# Designing a minibinder against a Myxococcia kinase

The target is a kinase from Myxococcia, or possibly a single domain of it.

Target sequence: MPLVIFVGLQASGKSTFFKLHFDPTQPYISKDAMSGSGKEQRLQRRVRAYLEEGRSVVVDNTHPTPMCRQALIELGRAYGAPVWGVYFETSLEDALKRNALRSGRQRVPEKIMITQHRRMIPPQKREGFDRIFLVSMKEPFGFTIQELDPAIDSADRQIV

The binder is a helical protein of 93 residues.

Starting sequence: MDLEEFYSDLVPILNEQLDYVKKNPGVSDEDLQTAVNTAKTIIRKMQRFGASKELAEALASAIAGGVGYFSNKKIRKELEEVLREARQYVKDN

Backbone model:
Amino acid sequence: MPLVIFVGLQASGKSTFFKLHFDPTQPYISKDAMSGSGKEQRLQRRVRAYLEEGRSVVVDNTHPTPMCRQALIELGRAYGAPVWGVYFETSLEDALKRNALRSGRQRVPEKIMITQHRRMIPPQKREGFDRIFLVSMKEPFGFTIQELDPAIDSADRQIV
Amino acid sequence: MDLEEFYSDLVPILNEQLDYVKKNPGVSDEDLQTAVNTAKTIIRKMQRFGASKELAEALASAIAGGVGYFSNKKIRKELEEVLREARQYVKDN
């Protein structure tokens, strides 16, 4: 029942990764799919509700800095949920190419992506993550997943 | 999440993998196994959570078109088993 925090650029494969590695019944919150004001407060309220029910939840947003992640990590710990980070290592160049193929509101201005890339700090366990997974795209062959500083137990217990 | 939305990205990934195998005889066994694992993931989710007949037919068609290009006999047999499961799903639904 972990709180799972995705970290990565827009168009870095977060939604595709979710569909490959999680069930369709898994609670999943994408901030980009939310509308209106107060998105962060509404997101945290939804996360709290799932954690109160003892359910795992995946939170999908860029989350480029420790400051961006702090409130969610604290929320997970407050409910005794393990907190996992999933870091999407897709290069800026590849993310920009994938974004250019998007249409309508899904496409993000390149300046925003470049700014987020410059801000990006890879997640670290000292932020309060219990486990961190590094995810790289290997086109056309999906994703490679590696756990950062794994526990004593075997890596064959990874998501997949 | 809506099941059609959930599957909308998965079958295209498999198609891209299979197309790559068809065009590149030197594909490594690791990459062949990754394609098989993608197919297994899709069929297992379909069996657990349901899928439209159209989606199951698309999966079966994609695998059938690519399976003959898998040079590693053991890995090809695994994919043939997934194909049989997909076809059975189509029959049952």
């Amino acid at each position: 029942m972990p709180l799972v925090i995705f970290v990565g650029l827009q168009a870095s494969g977060k939604s595709t990764f979710f569909k490959l590695h999680f069930d369709p019944t898994q609670p999943y919150i994408s901030k980009d799919a939310m509308s209106g004001s107060g998105k962060e407060q509404r997101l945290q309220r939804r996360v709290r509700a799932y954690l109160e029910e003892g359910r795992s939840v995946v939170v999908d947003n860029t989350h480029p800095t420790p400051m961006c992640r702090q409130a969610l990590i604290e929320l997970g710990r407050a409910y005794g949920a393990p907190v996992w980070g999933v870091y999407f290592e897709t290069s800026l160049e590849d993310a920009l190419k994938r974004n250019a193929l998007r249409s309508g509101r899904q496409r993000v201005p390149e300046k925003i992506m470049i700014t987020q890339h410059r801000r990006m700090i890879p997640p670290q366990k000292r932020e309060g993550f219990d486990r961190i997974f590094l995810v790289s795209m290997k086109e056309p062959f999906g994703f490679t997943i590696q756990e950062l500083d794994p526990a004593i137990d075997s890596a064959d217990r990874q998501i997949v | 999440m809506d099941l059609e939305e959930f599957y909308s990205d998965l079958v295209p990934i498999l198609n891209e993998q299979l197309d790559y195998v068809k065009k590149n005889p030197g594909v490594s066994d690791e990459d062949l196994q990754t394609a098989v694992n993608t197919a297994k993931t899709i069929i297992r989710k379909m069996q657990r959570f349901g899928a439209s007949k159209e989606l199951a037919e698309a999966l079966a068609s994609a695998i059938a078109g690519g399976v003959g290009y898998f040079s590693n006999k053991k890995i090809r047999k695994e994919l043939e088993e997934v194909l049989r499961e997909a076809r059975q799903y189509v029959k049952d639904n």

The site on the target has two parts. One comprises the helical residues T16 and F18 to H21, the following loop from F22 to T25, and the strand residue Y28. The other is a loop containing K138, E139, P140 and F141. The binder meets both with its first two helices.

All structures and outcomes here come from computation rather than measurement. Mutations are made in the binder, and each variant is compared with its parent, the best design up to that point.

## 1. F6->L/E16->K/Q17->R/T41->D

The predicted effect of F6->L/E16->K/Q17->R/T41->D on binding is strongly detrimental. In the parent, F6 on helix 1 lies against target F18, K19 and F22 to P24, while Q17 hydrogen-bonds to the backbone of target P140. Binder E16 and T41 only graze the target. The variant has no reliable docked arrangement, so the loss cannot be traced to any one mutation.

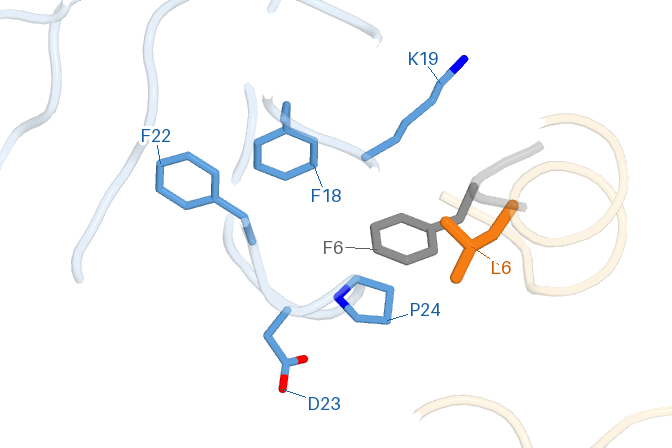
F6->L beside target F18, K19 and F22 to P24, with the old side chain in gray, the new one in orange and target residues in blue. In every panel, a dashed line is a polar contact in that particular model; a bond that most other predictions lack is treated as absent in the text.

## 2. P12->A

The P12->A variant is predicted to bind more strongly. Neither side chain makes a lasting contact with the target. Proline lacks the amide hydrogen needed for regular helical bonding, so alanine may steady helix 1. Elsewhere, binder K45 gains a hydrogen bond to the backbone of target K19, while binder M1 and E5 lose their hydrogen bonds to the target. This variant becomes the parent.

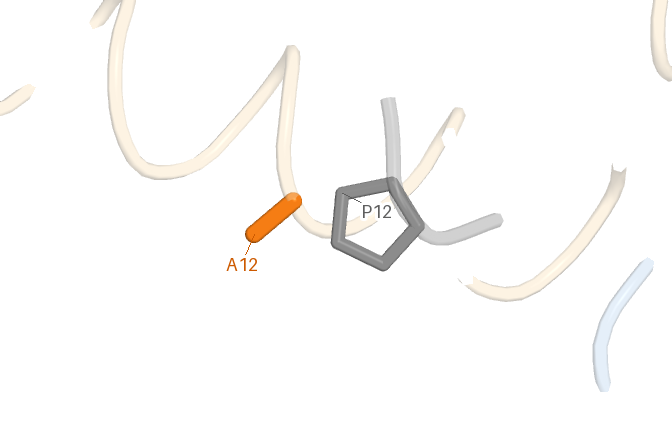
P12->A, with no target residue near enough to be drawn.

## 3. E16->I/D31->F

Introducing E16->I/D31->F lowers the binder's predicted affinity. I16 reaches target F141, and on helix 2, F31 rests on target E139 and P140. However, position 31 gives up its salt bridge to target K138 and its contact with F141, and binder Y20 and V21 also leave that ring. The new hydrophobic groups may disturb existing packing more than they add to it. The parent is retained.

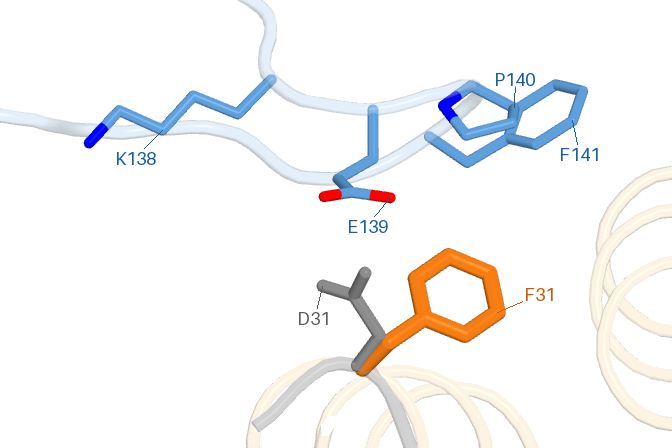
D31->F near target K138, E139, P140 and F141.

## 4. D9->A

With D9->A, engagement with the target is expected to remain about steady. D9 on helix 1 forms a salt bridge with target K19, whereas alanine keeps only the packing contact. The charge pair seems to contribute little, perhaps because water competes for both partners. The mutation is not carried forward.

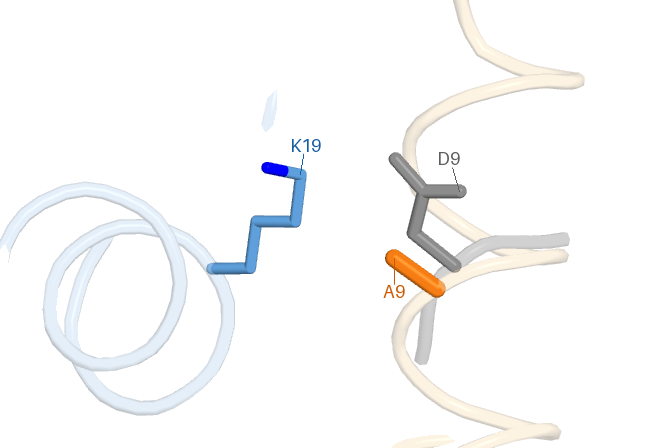
D9->A next to target K19.

## 5. F6->W/L10->H

Modelling indicates that F6->W/L10->H greatly weakens the interface, and the variant is set aside. Binder F6 and L10 lie a helical turn apart, together covering target K19, L20 and P24. Tryptophan adds bulk and histidine adds polarity, either of which could upset this close, largely nonpolar fit. With no dependable model of the complex, the cause stays uncertain.

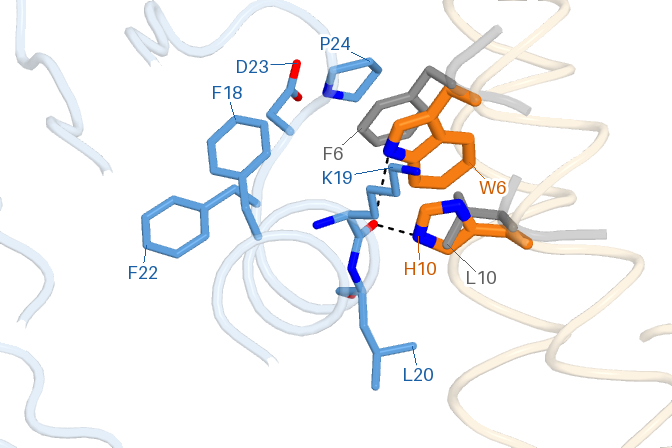
F6->W/L10->H beside target F18 to L20 and F22 to P24.

## 6. D31->E/K45->W

The complex bearing D31->E/K45->W is predicted to be looser than the parent's. K45 on helix 2 hydrogen-bonds to the backbone of target K19, L20 and F22. Tryptophan replaces these bonds with packing on target F22 to P24, and the salt bridge from binder R48 to target D23 disappears. E31 keeps its negative charge but loses the bridge to target K138. Either mutation could be responsible, and neither is kept.

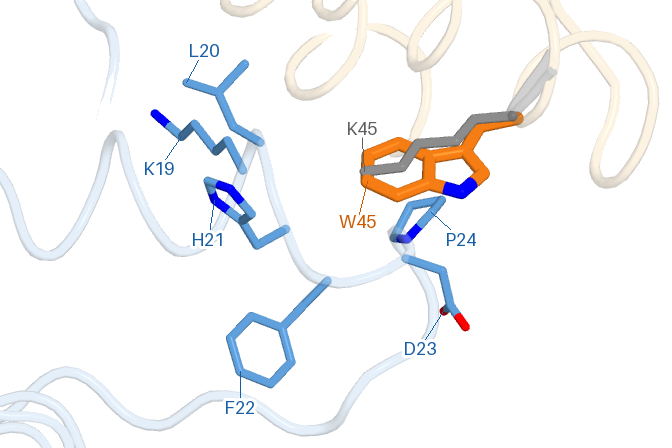
W45 in place of lysine (K45->W), alongside target K19 to P24.

## 7. D31->S/K74->E

The computed effect of D31->S/K74->E on binding is strongly favorable. Serine gives up the salt bridge to target K138 but fits against P140 and F141, and binder A35 now reaches F141 too. Binder Q17 loses its hold on target P140. A small residue at 31 may let helix 2 settle against this loop. Position 74, on helix 4, has no stable target contact, but it could act through overall charge or folding, so the credit cannot be divided. Both mutations enter the new parent.

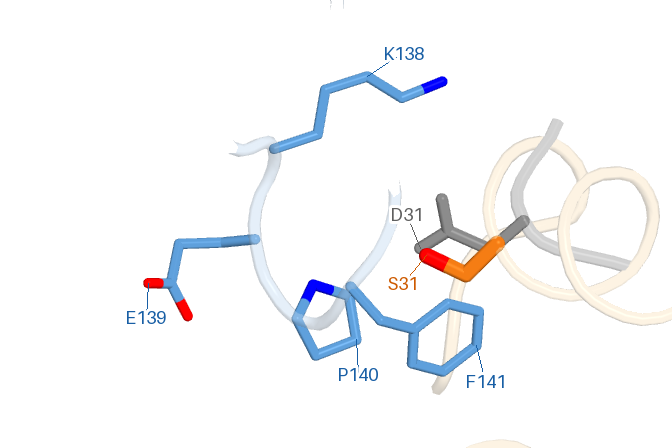
D31->S beside target K138 to F141.

## 8. F6->Y/L10->V/A35->R/R48->Y

The F6->Y/L10->V/A35->R/R48->Y variant is expected to bind far less strongly. Y6 adds a hydrogen bond to the backbone of target K19, and R35 trades packing on target F141 for polar bonds to E139 and P140. The shorter V10, however, loses target L20 and scarcely reaches K19. The salt bridges from binder R48 to target D23 and from binder E30 to target K138 also go. The new polar bonds apparently fail to offset the losses, and the parent stands.

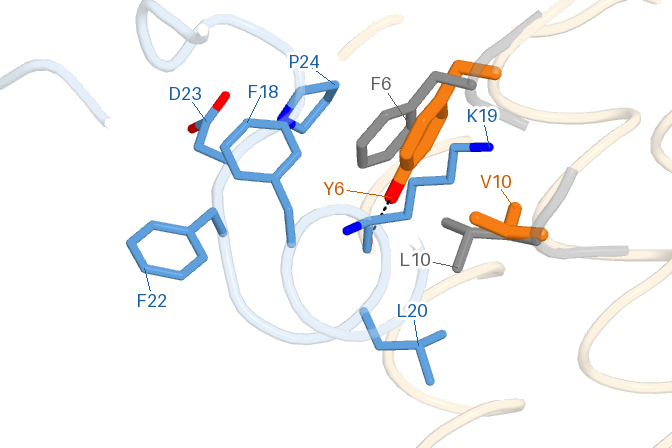
F6->Y/L10->V near target F18 to L20 and F22 to P24.

## 9. V27->M

Introducing V27->M leaves predicted affinity essentially unchanged. V27 sits in the loop between the binder's first two helices, clear of the target. The longer methionine reaches target P140 and F141, but binder S31 loses those same contacts. One side chain seems simply to replace another on the same surface, and valine is retained.

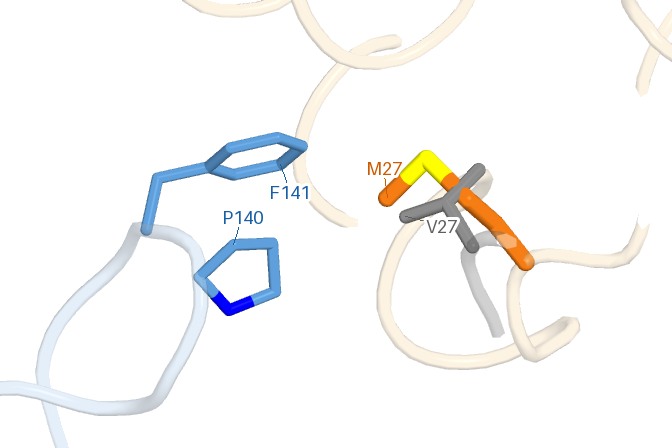
V27->M near target P140 and F141.

## 10. K45->M

With K45->M, the binder's predicted engagement with the target fades sharply. Methionine is similar to lysine in length and packs against target D23 and P24, but it cannot donate hydrogen bonds to the backbone of K19, L20 and F22. Binder R48 also loses its bridge to target D23. This single mutation suggests that lysine's charged tip matters, probably by capping the carbonyl oxygens exposed at the end of the target helix. Lysine stays.

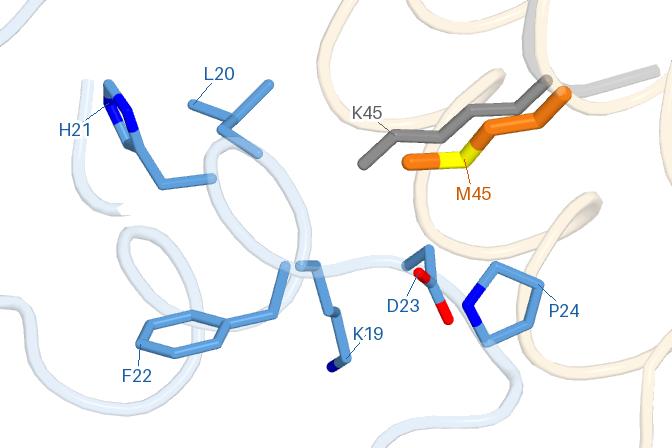
K45->M alongside target K19 to P24.

## 11. F6->L

In the model, F6->L on its own severely weakens the interface. Leucine still touches target K19 and P24, but the contacts shift farther along: binder I13 leaves target T16, and binder Y20 and S31 leave target F141, while E16 and Q17 of the binder gain contacts with that loop. The flat phenyl ring may seat helix 1 in a way that branched leucine cannot. This mutation alone could account for the loss in variant 1, and it is not kept.

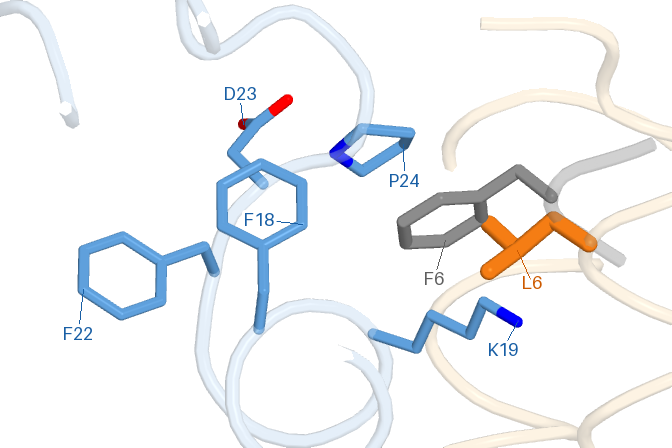
F6->L beside target F18, K19 and F22 to P24.

## 12. K45->Y

The complex bearing K45->Y is expected to be much looser than the parent's. Tyrosine hydrogen-bonds to the backbone of target F22 and D23, but the bonds to K19 and L20 are gone. Along helix 2, binder S31, T34 and A35 all lose target F141. As with tryptophan and methionine, the replacement seems unable to reproduce lysine's charged cap on the target helix. The parent is unchanged.

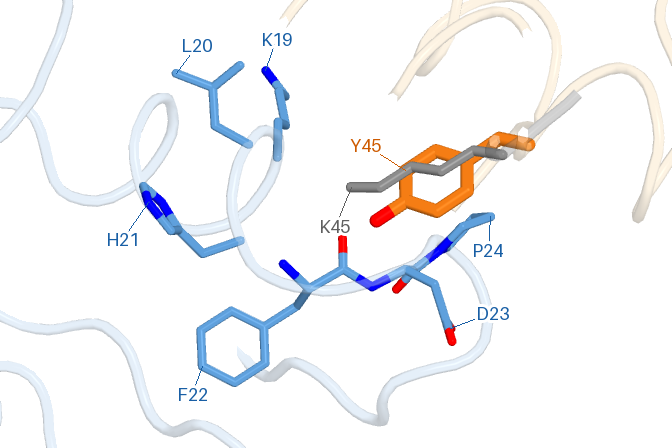
K45->Y alongside target K19 to P24.

## 13. L10->Y/F49->Y

The modelled effect of L10->Y/F49->Y on binding is highly unfavorable. In the parent, L10 contacts target K19 and L20, and F49 on helix 2 covers target D23 to T25. Tyrosine brings a bulky ring to position 10 and a hydroxyl to both positions, which could crowd the interface or bury a polar group. No trustworthy binding geometry emerges to test either idea, and both mutations are dropped.

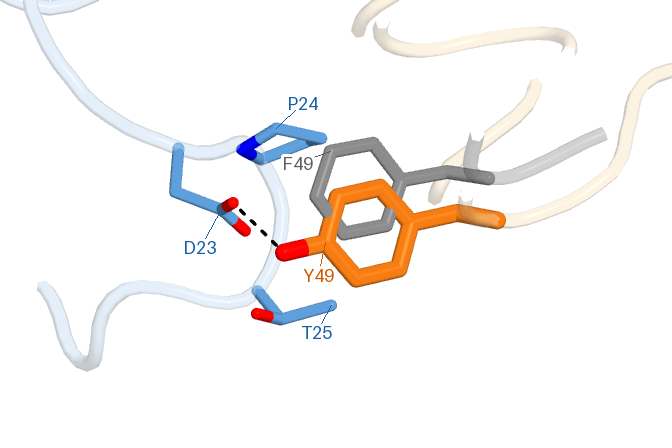
F49->Y beside target D23, P24 and T25.

## 14. L3->K/Y7->F/I42->T/L55->A

The L3->K/Y7->F/I42->T/L55->A variant is predicted to bind more strongly. K3 largely withdraws from target P24, while F7 makes a contact with it that tyrosine did not. Aromatic rings pack well on proline, and removing the hydroxyl may allow a closer approach. Positions 42 and 55, on helices 2 and 3, remain off the interface. Binder I13 gains target K19, and binder T38 gains target L20. No mutation is tested alone, and all four pass into the new parent.

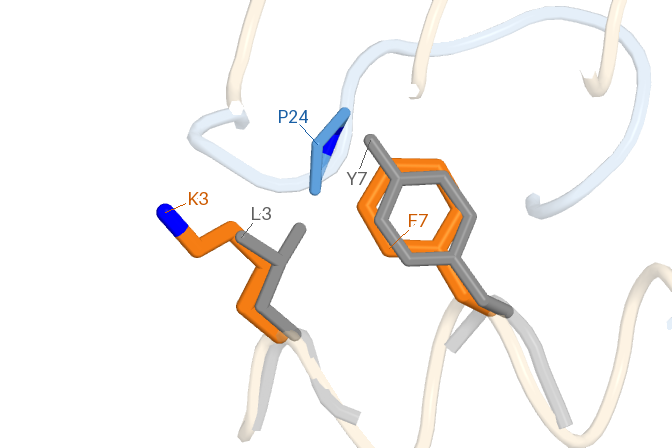
L3->K/Y7->F near target P24.

## 15. F7->M/I13->V/Y20->E/F49->L

Introducing F7->M/I13->V/Y20->E/F49->L greatly lowers the computed affinity. M7 loses target P24, V13 keeps target T16 but loses K19, and L49 retains only P24 of target D23 to T25. Binder E20 still touches target P140 and F141, but sets a charge against nonpolar rings. Thinner packing across the site plausibly explains the result, though the individual shares are unknown. The parent is kept.

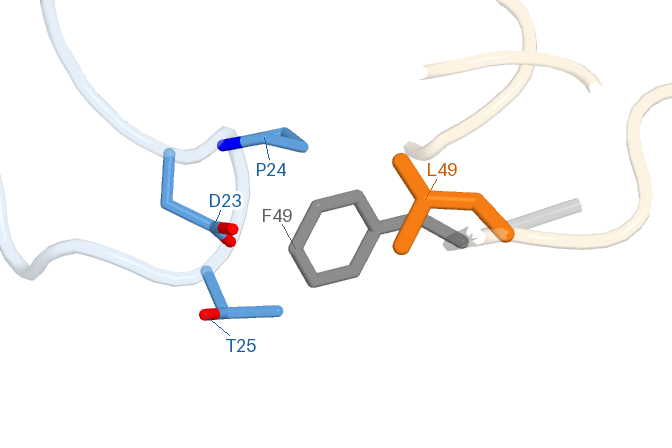
F49->L beside target D23, P24 and T25.

## 16. K3->Q/L10->A/S31->K/R48->L

With K3->Q/L10->A/S31->K/R48->L, predicted engagement with the target falls steeply. Q3 packs against target P24, but A10 is too short to reach target K19 and L20, and L48 cannot pair with target D23. K31 touches target F141 but not P140, and binder A35 and T38 lose their target contacts. The losses at positions 10 and 48 echo variant 8, although neither is isolated. None of these mutations is adopted.

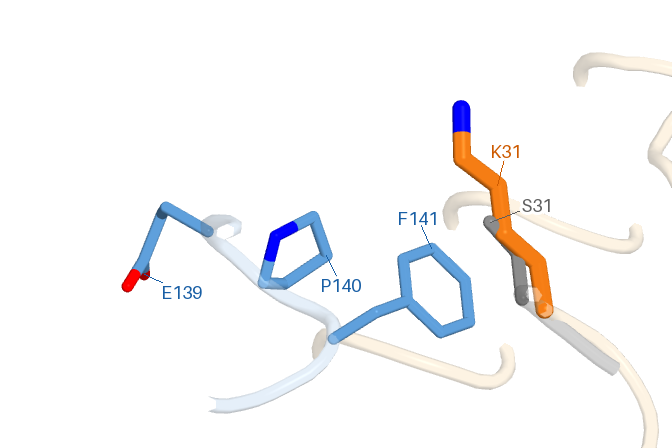
S31->K near target E139, P140 and F141.

## The final design

The best design overall is variant 14, which carries L3->K/Y7->F/P12->A/D31->S/I42->T/L55->A/K74->E. Its interface is modelled with confidence, and it is predicted to bind far better than the starting design.

Final sequence: MDKEEFFSDLVAILNEQLDYVKKNPGVSDESLQTAVNTAKTTIRKMQRFGASKEAAEALASAIAGGVGYFSNKEIRKELEEVLREARQYVKDN

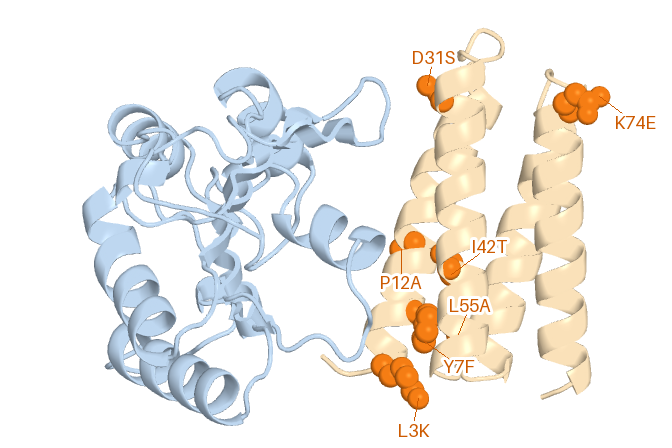
The final complex, with the target in pale blue, the binder in pale orange and side chains that differ from the start as orange spheres.

## What this target wants from a binder

The predictions most clearly favor two binder residues: F6, packed between target K19 and P24, and K45, bonded to the backbone at the end of the target helix. Every replacement tried at either position comes with weaker predicted binding, including single mutations at both.

Around these, the models favor nonpolar packing, with binder L10 and I13 on the target helix, F7 and F49 on target P24, and Y20 on target P140 and F141. They also favor keeping binder R48 paired with target D23. This evidence is less direct, because these positions change only in combination.

Near target F141, small binder residues such as S31 and A35 appear to suit the surface. Within helix 1, alanine is preferred to proline at position 12.

The predictions argue against reshaping F6, removing the charge at 45, shrinking or adding polarity to L10, and placing large side chains at 31. An extra contact is not necessarily a gain: the salt bridge from binder D9 appears dispensable, and M27 merely takes over surface that is already covered.